A nanobody against a Gemmatimonadota nuclear transport factor 2 family protein

The starting design is a 115-residue nanobody that sits across a strand and a neighboring helix of its target, a nuclear transport factor 2 family protein from a Gemmatimonadota bacterium. All structures and binding outcomes here come from computation, with nothing measured.

Target sequence: MSGPLSKGQVMPNITVKPDCKNAPKKALLRDFISAFTHADIEGVLSPMSDDIVWNLVGDSVIEGKDNVRALLEAMKGAGTSDLVIESIITHGREASVNGVIRSNSGQAHAFCDVVQFTSAASMKIKTMTSYSIALDDE

Starting nanobody: QVQLVESGGALVQPGGSLRLSCAASGFPISLLNSRWYRQAPGKEREWVAGMRNVDGSASYEDSVKGRFTISRDDARNTVYLQMNSLKPEDTAVYYCNVGRILSYWGQGTQVTVSS

Co-folded model of the target and the binder:
Amino acid sequence: MSGPLSKGQVMPNITVKPDCKNAPKKALLRDFISAFTHADIEGVLSPMSDDIVWNLVGDSVIEGKDNVRALLEAMKGAGTSDLVIESIITHGREASVNGVIRSNSGQAHAFCDVVQFTSAASMKIKTMTSYSIALDDE
Amino acid sequence: QVQLVESGGALVQPGGSLRLSCAASGFPISLLNSRWYRQAPGKEREWVAGMRNVDGSASYEDSVKGRFTISRDDARNTVYLQMNSLKPEDTAVYYCNVGRILSYWGQGTQVTVSS
């Protein structure tokens, strides 16, 4: 037993529709998004550059790994029941991941994360722009 | 556990001033955008002022521009709303809000402007 999971969090049901075989950046992004859903803080931080800029569109801009860590620590109380990754698109230093996250409360959000790596050859994320839209939850 | 606690609401005469405080615990207040909202009886909650976390830049609803000032003290982990030249129309419960995706709210503080 090695990695810390979010305290009290049950592992979410994760569905990954895109094929990530032989696509290292797609596999990295699959694992990166999955790490958010079970509060694997080191799994989220490890692919980030030290000077990461995370733009939560309509919300806030988080600069640097220390601030991302602080946000992730604050998020520990939020639980995810389901994650569906619909698609992952990569081209050069740019990528996007979209899907749906459902919280343990039943509230669902559609998300899209647009990622820029530090270079086309790099597996380090320089920027991430996140869109999140609450879905009708009846 | 993240908490926001507003304080400083009071009864004041028109033309008076108040400073509201929003003390945060459980995370650095500078991490997320901060906002003040207010809700008068029988009305929808309305945005009053906001501050961007990255550069501290402030914005205001037109009816409070020039009278209200949002500020942040990172050492005290607190956001403030300085309210000058208060009018009866400013009477409301004032709420502190930070973030949007992980949105945190205080319980509010009552401001009453009356002669």

Numbering runs sequentially along each chain, not by an antibody scheme. In CDR1, the binder's L31 lies between target I62 on the strand and N67, A70 and L71 on the helix. Binder L32 rests on target S60, while binder N33 hydrogen-bonds with target D59 and S60. From CDR2, N53 bonds to the backbone of target V61, and V54 leans on the same residue. In CDR3, R100 and I101 make backbone hydrogen bonds with target D59, I101 also touches target L56 and S132, and L102 meets target M75. Each variant is built on the best design so far, the incumbent, and substitutions always refer to the binder.

The first variant combines S30R, L32F, N33S and L102F, and ranks lower than the start. The new arginine hydrogen-bonds to target N67, and F102 stays against target M75. However, F32 shifts from target S60 to L71, and S33 bonds with target D59 but lets go of S60. Binder L31 also loses target L71, and binder I101 its backbone bond to D59. A looser grip on the strand may outweigh the added bond.

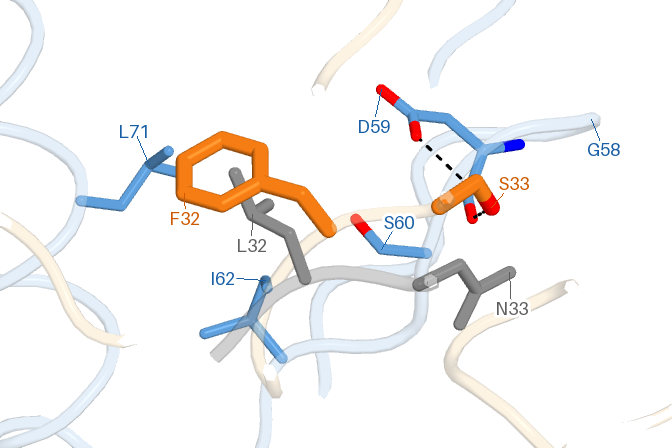
N33S and L32F near target D59, S60, I62 and L71, with old side chains gray, new ones orange and target residues blue. Each close-up shows one of several predicted models, with close polar atoms joined by dashes; the text counts only contacts that most of the models share.

L31F with L102F is computed to be unfavorable. The leucines had covered the target's I62, N67, A70 and L71 from position 31 and its M75 from position 102, and the variant has no reliable placement. Since F102 could still reach M75 in the previous variant, I suspect the ring at 31 is too bulky for the space between strand and helix.

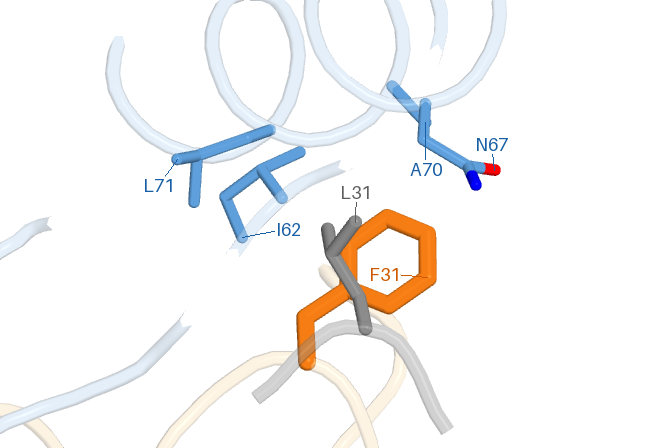
L31F beside target I62, N67, A70 and L71.

With L31I, V54Q and R100K, the design ranks higher and becomes the incumbent. Q54 keeps valine's contact with target V61, and its longer, polar side chain adds a hydrogen bond to target E63. I31 holds the helix but gives up target I62, while binder L32 picks up target L71. K100 meets target D59 as arginine did, which makes sense for a bond made through the backbone. The bond to E63 is a plausible source of the gain, though it is not tested alone.

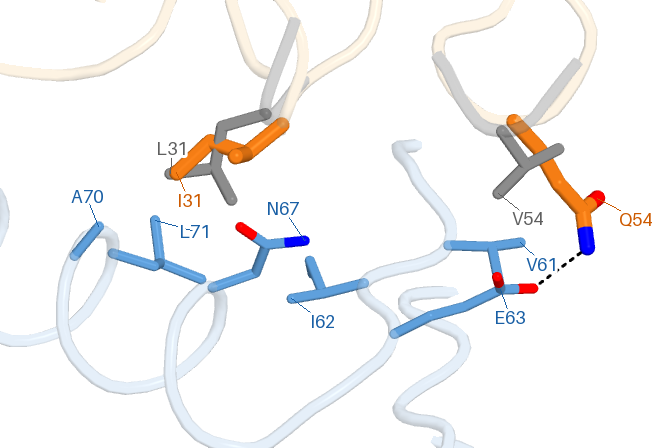
L31I and V54Q with target V61, I62, E63, N67, A70 and L71.

Pairing L32Y with R35K ranks far lower. Binder L32 had been against target L71, and R35 only grazed target G58 and D59. No trustworthy binding geometry emerges afterward. Tyrosine brings bulk and a hydroxyl to a greasy contact, which could be the trouble, but the lysine cannot be cleared.

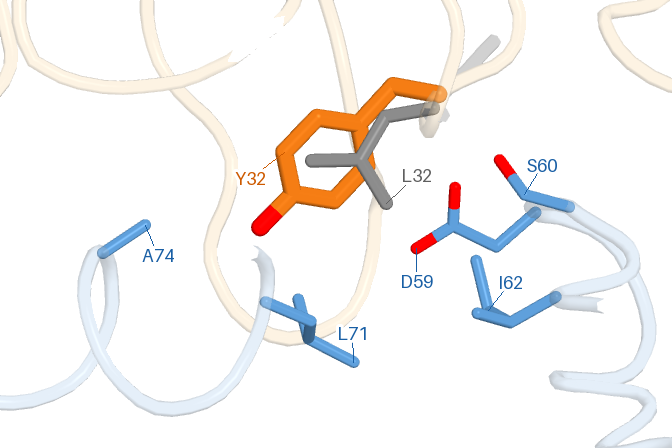
L32Y among target D59, S60, I62, L71 and A74.

L102V and Y104F together are computed to be favorable, and both are carried forward. The smaller valine still reaches target M75. Removing the tyrosine hydroxyl costs a hydrogen bond to the backbone of target A74, which F104 only brushes. Elsewhere, binder F27 settles against target L71 and A74, and binder I31 trades target A70 and L71 for I62. My reading is that trimming CDR3 lets the loops reseat, bringing an aromatic ring onto the nonpolar face of the helix.

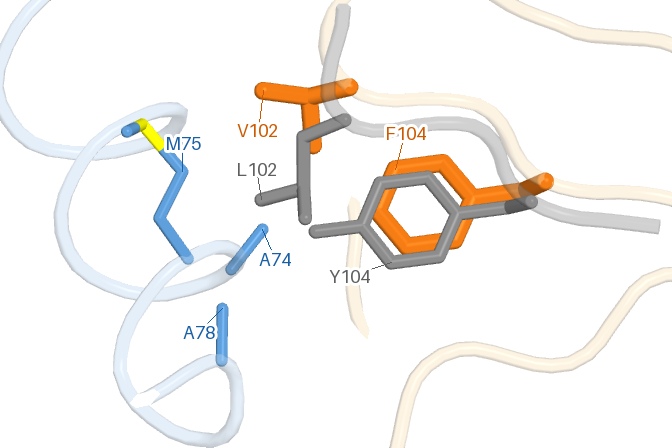
L102V and Y104F next to target A74, M75 and A78.

Next come I29V, S30N, I31V and S57A, which rank higher and give a new incumbent. Binder positions 29, 30 and 57 make no lasting contact before or after, and V31 touches target I62 and N67 just as isoleucine did. Binder V102 gains target L71 as binder L32 loses it. These contacts do not really explain the improvement, although they show that valine is large enough at 31.

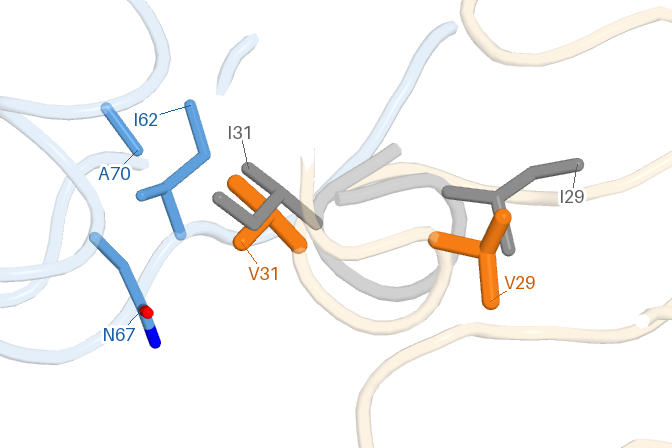
I31V and I29V with target I62, N67 and A70.

The combination of F27Y, P28G, L32P and N33Q ranks far lower. In the incumbent, F27 covers target A70, L71 and A74, P28 touches A70, L32 lies on target S60 and I62, and N33 bonds with target D59 and S60. The variant cannot be placed with confidence. Removing one proline and introducing another may reshape CDR1, which serves both the helix and the strand.

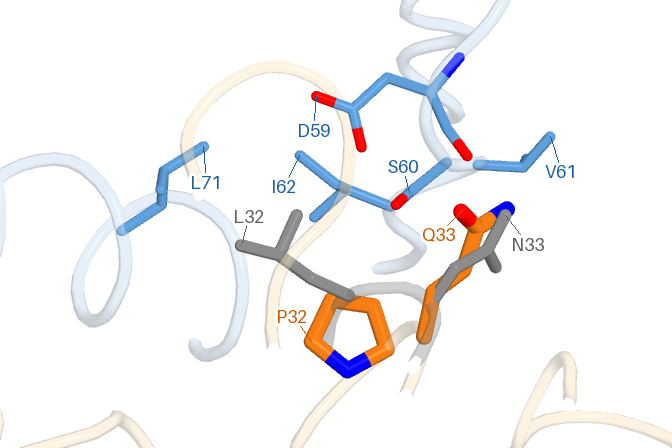
L32P and N33Q, overlaid on the incumbent's pose, near target D59, S60, V61, I62 and L71.

L32F plus F104L is computed to be strongly unfavorable. F32 keeps target I62 but exchanges S60 for L71, and L104 falls away from target A74, which the phenylalanine touches in the incumbent. Binder N33 lies closer against target D59, but binder I101 no longer nestles there, and binder F27 loses target L71. The ring at 32 may be competing with F27 for that leucine, while the smaller residue at 104 leaves the helix less covered.

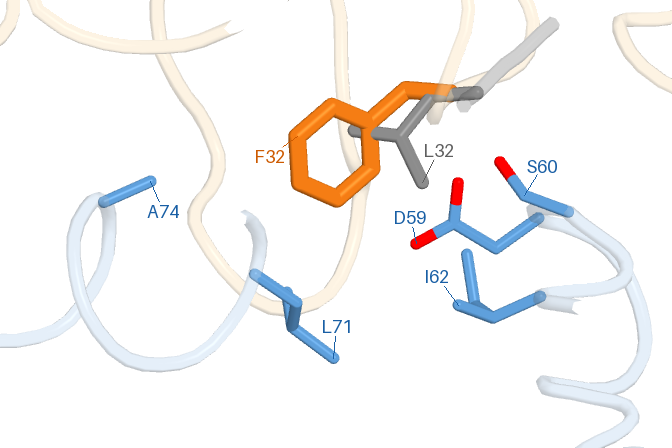
L32F with target D59, S60, I62, L71 and A74.

A variant carrying V31I, L32P, G99D and I101A also ranks far lower, with no dependable model of the complex. Isoleucine at 31 served in earlier incumbents, so the other substitutions are likelier causes. Proline replaces the leucine on target S60 and I62, and alanine removes most of the side chain that lay against target D59. Aspartate puts a negative charge where binder G99 just skimmed that same acidic residue.

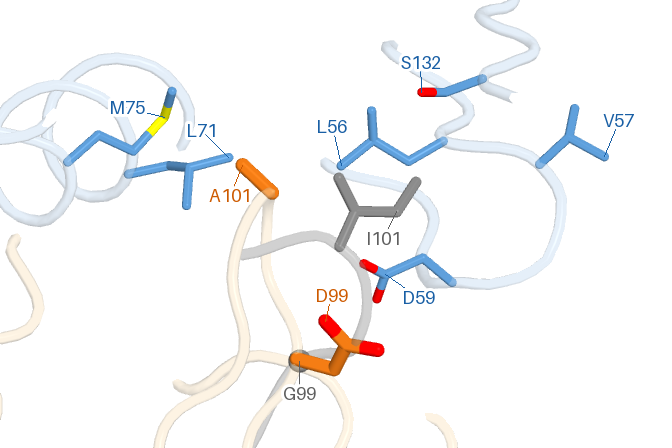
I101A and G99D, laid onto the incumbent's pose, with target L56, V57, D59, L71, M75 and S132.

Taken together, F27I, L32V, N33Q and G99D are computed to be very unfavorable. I27 retains only target A74, and V32 hardly reaches target S60, I62 or L71. Q33 keeps the backbone bond to target S60 but loses the bond to D59, and binder D99 sits close to target D59, like charge against like. Binder R35 gains a salt bridge to D59, binder I101 moves from D59 to target L56, and binder V102 loses target L71. The salt bridge apparently cannot make up for thinner packing and likely repulsion.

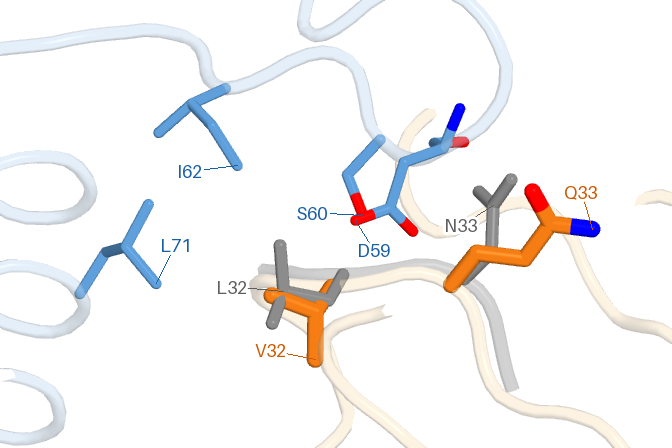
L32V and N33Q beside target D59, S60, I62 and L71.

Introducing N33F, R35G and G99E drops the design far lower in rank, and its position on the target becomes uncertain. All three sites were near target D59. Phenylalanine cannot make asparagine's side-chain hydrogen bond, glycine removes a nearby positive charge, and glutamate adds a negative one. Each could make that part of the strand harder to hold.

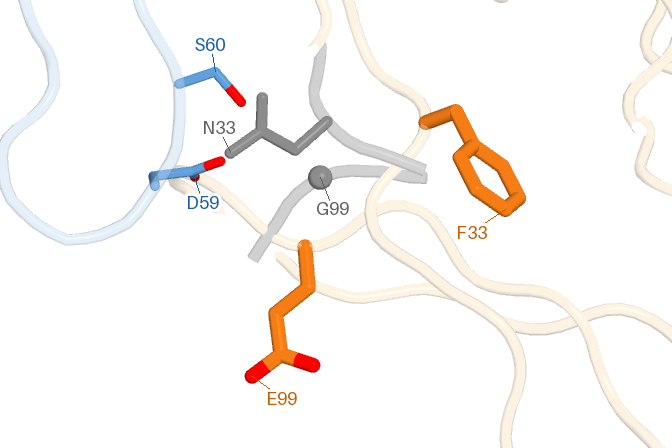
N33F and G99E, superimposed on the incumbent's pose, near target D59 and S60.

V31F, K100P and F104L rank far lower as a set, again without a credible placement. Phenylalanine takes the spot where valine fitted against target I62 and N67, echoing the earlier suspicion of crowding. Proline has no backbone NH and restricts the loop just where K100 made a backbone bond to target D59. Position 104 also loses the ring that touched target A74.

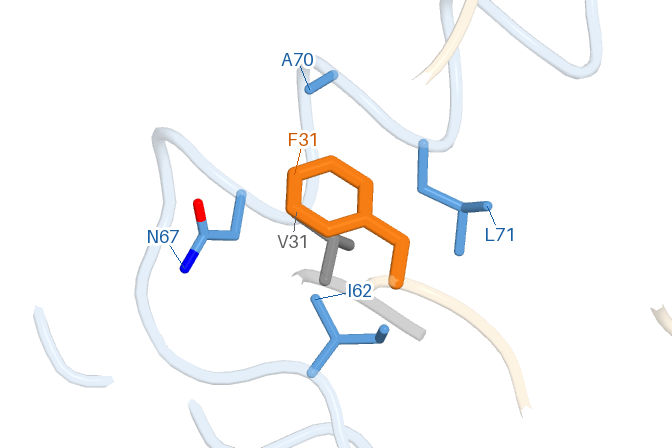
V31F with target I62, N67, A70 and L71.

For F27L, L32F and R35A, the computed result is strongly unfavorable. L27 keeps target A70 but loses L71 and A74, and A35 lacks even arginine's faint contact with target G58 and D59. F32 retains target S60 and I62 and adds L71, so losing S60 cannot be the general explanation for variants with this ring. Reduced helix coverage from position 27 may matter more here.

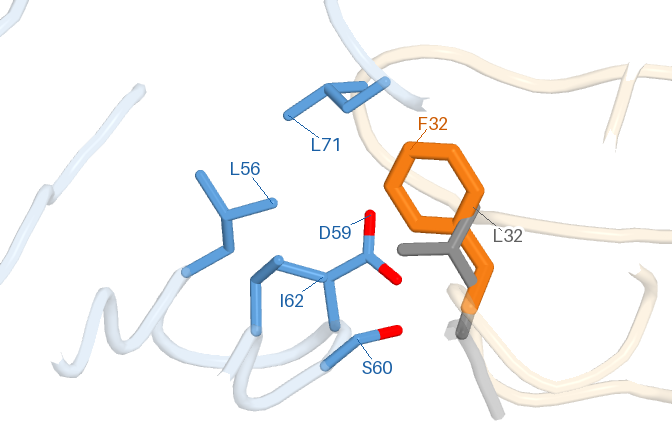
L32F near target L56, D59, S60, I62 and L71.

R35Y, N53D and I101Y give a variant that ranks far lower and has no well-defined binding mode. Aspartate cannot donate the side-chain hydrogen bond that N53 made to the backbone of target V61. The tyrosines put large rings near target D59, replacing a positive charge and a compact aliphatic residue. Which change matters most is unresolved.

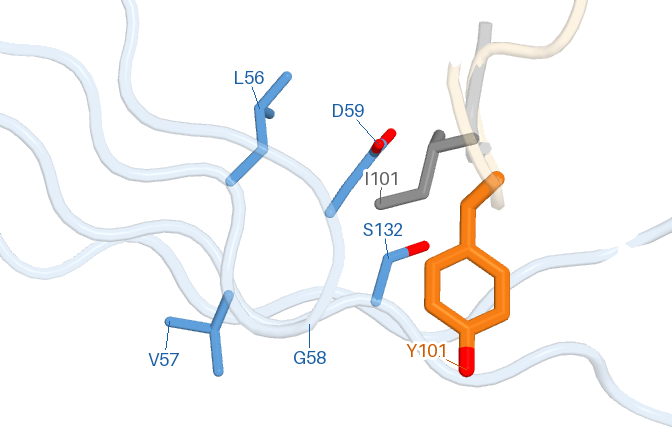
I101Y with target L56, V57, G58, D59 and S132.

Substituting F27L, L32F, N53D and F104Q is computed to be highly unfavorable. L27 only skims target A70 and A74, Q104 leaves A74, and F32 swaps target S60 for L71 while keeping I62. D53 loses the bond to target V61, as expected without an amide donor. Binder R35 gains a salt bridge and a hydrogen bond with target D59, and binder V102 reaches A74, but binder V31 loses target I62 and binder I101 its packing against D59. Extra polar contact at D59 again seems a poor trade for losses elsewhere.

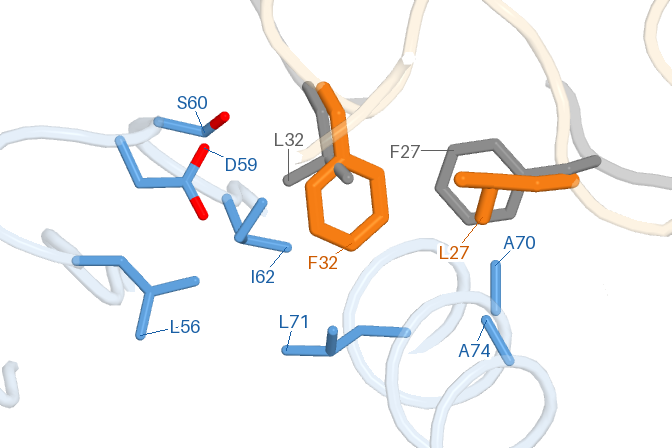
L32F and F27L with target L56, D59, S60, I62, A70, L71 and A74.

The best design overall is the sixth variant, which ranks far higher than the start and has a confidently predicted interface. It carries I29V, S30N, L31V, V54Q, S57A, R100K, L102V and Y104F.

Final nanobody: QVQLVESGGALVQPGGSLRLSCAASGFPVNVLNSRWYRQAPGKEREWVAGMRNQDGAASYEDSVKGRFTISRDDARNTVYLQMNSLKPEDTAVYYCNVGKIVSFWGQGTQVTVSS

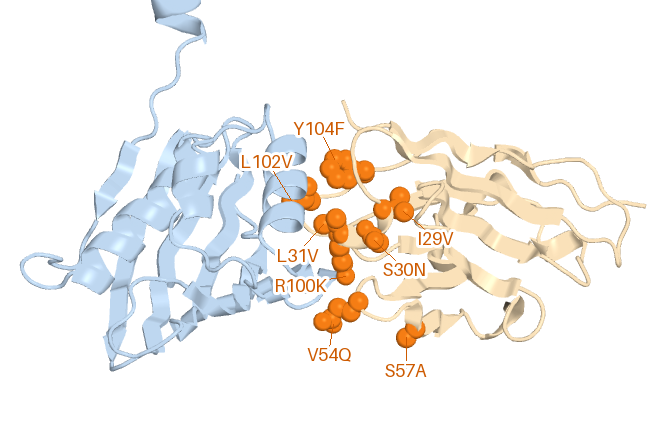
The whole final complex, with the target pale blue, the binder pale orange and side chains that differ from the start as orange spheres.

The predictions favor a binder that hydrogen-bonds along the target's D59 to E63 strand while covering the adjacent helix with nonpolar side chains. On the strand, that means the binder amides N33 and N53 for the backbone of target D59 and V61, Q54 for target E63, and backbone bonds from binder K100 and I101 to D59. A compact aliphatic residue at binder position 31 suits target I62 and N67, with leucine at 32 over target S60 and I62. On the helix, the favored arrangement has binder F27 across target A70, L71 and A74, V102 against L71 and M75, and F104 at A74, assisted by binder P28 and framework V2.

Because substitutions always came in groups, the cautions are inferences. The predictions argue against aromatic rings at binder positions 31, 32 and 102, proline at 32 or 100, and acids at 53 or 99. They also favor keeping N33, R35 and I101 near target D59, and the phenylalanines at 27 and 104 on the helix.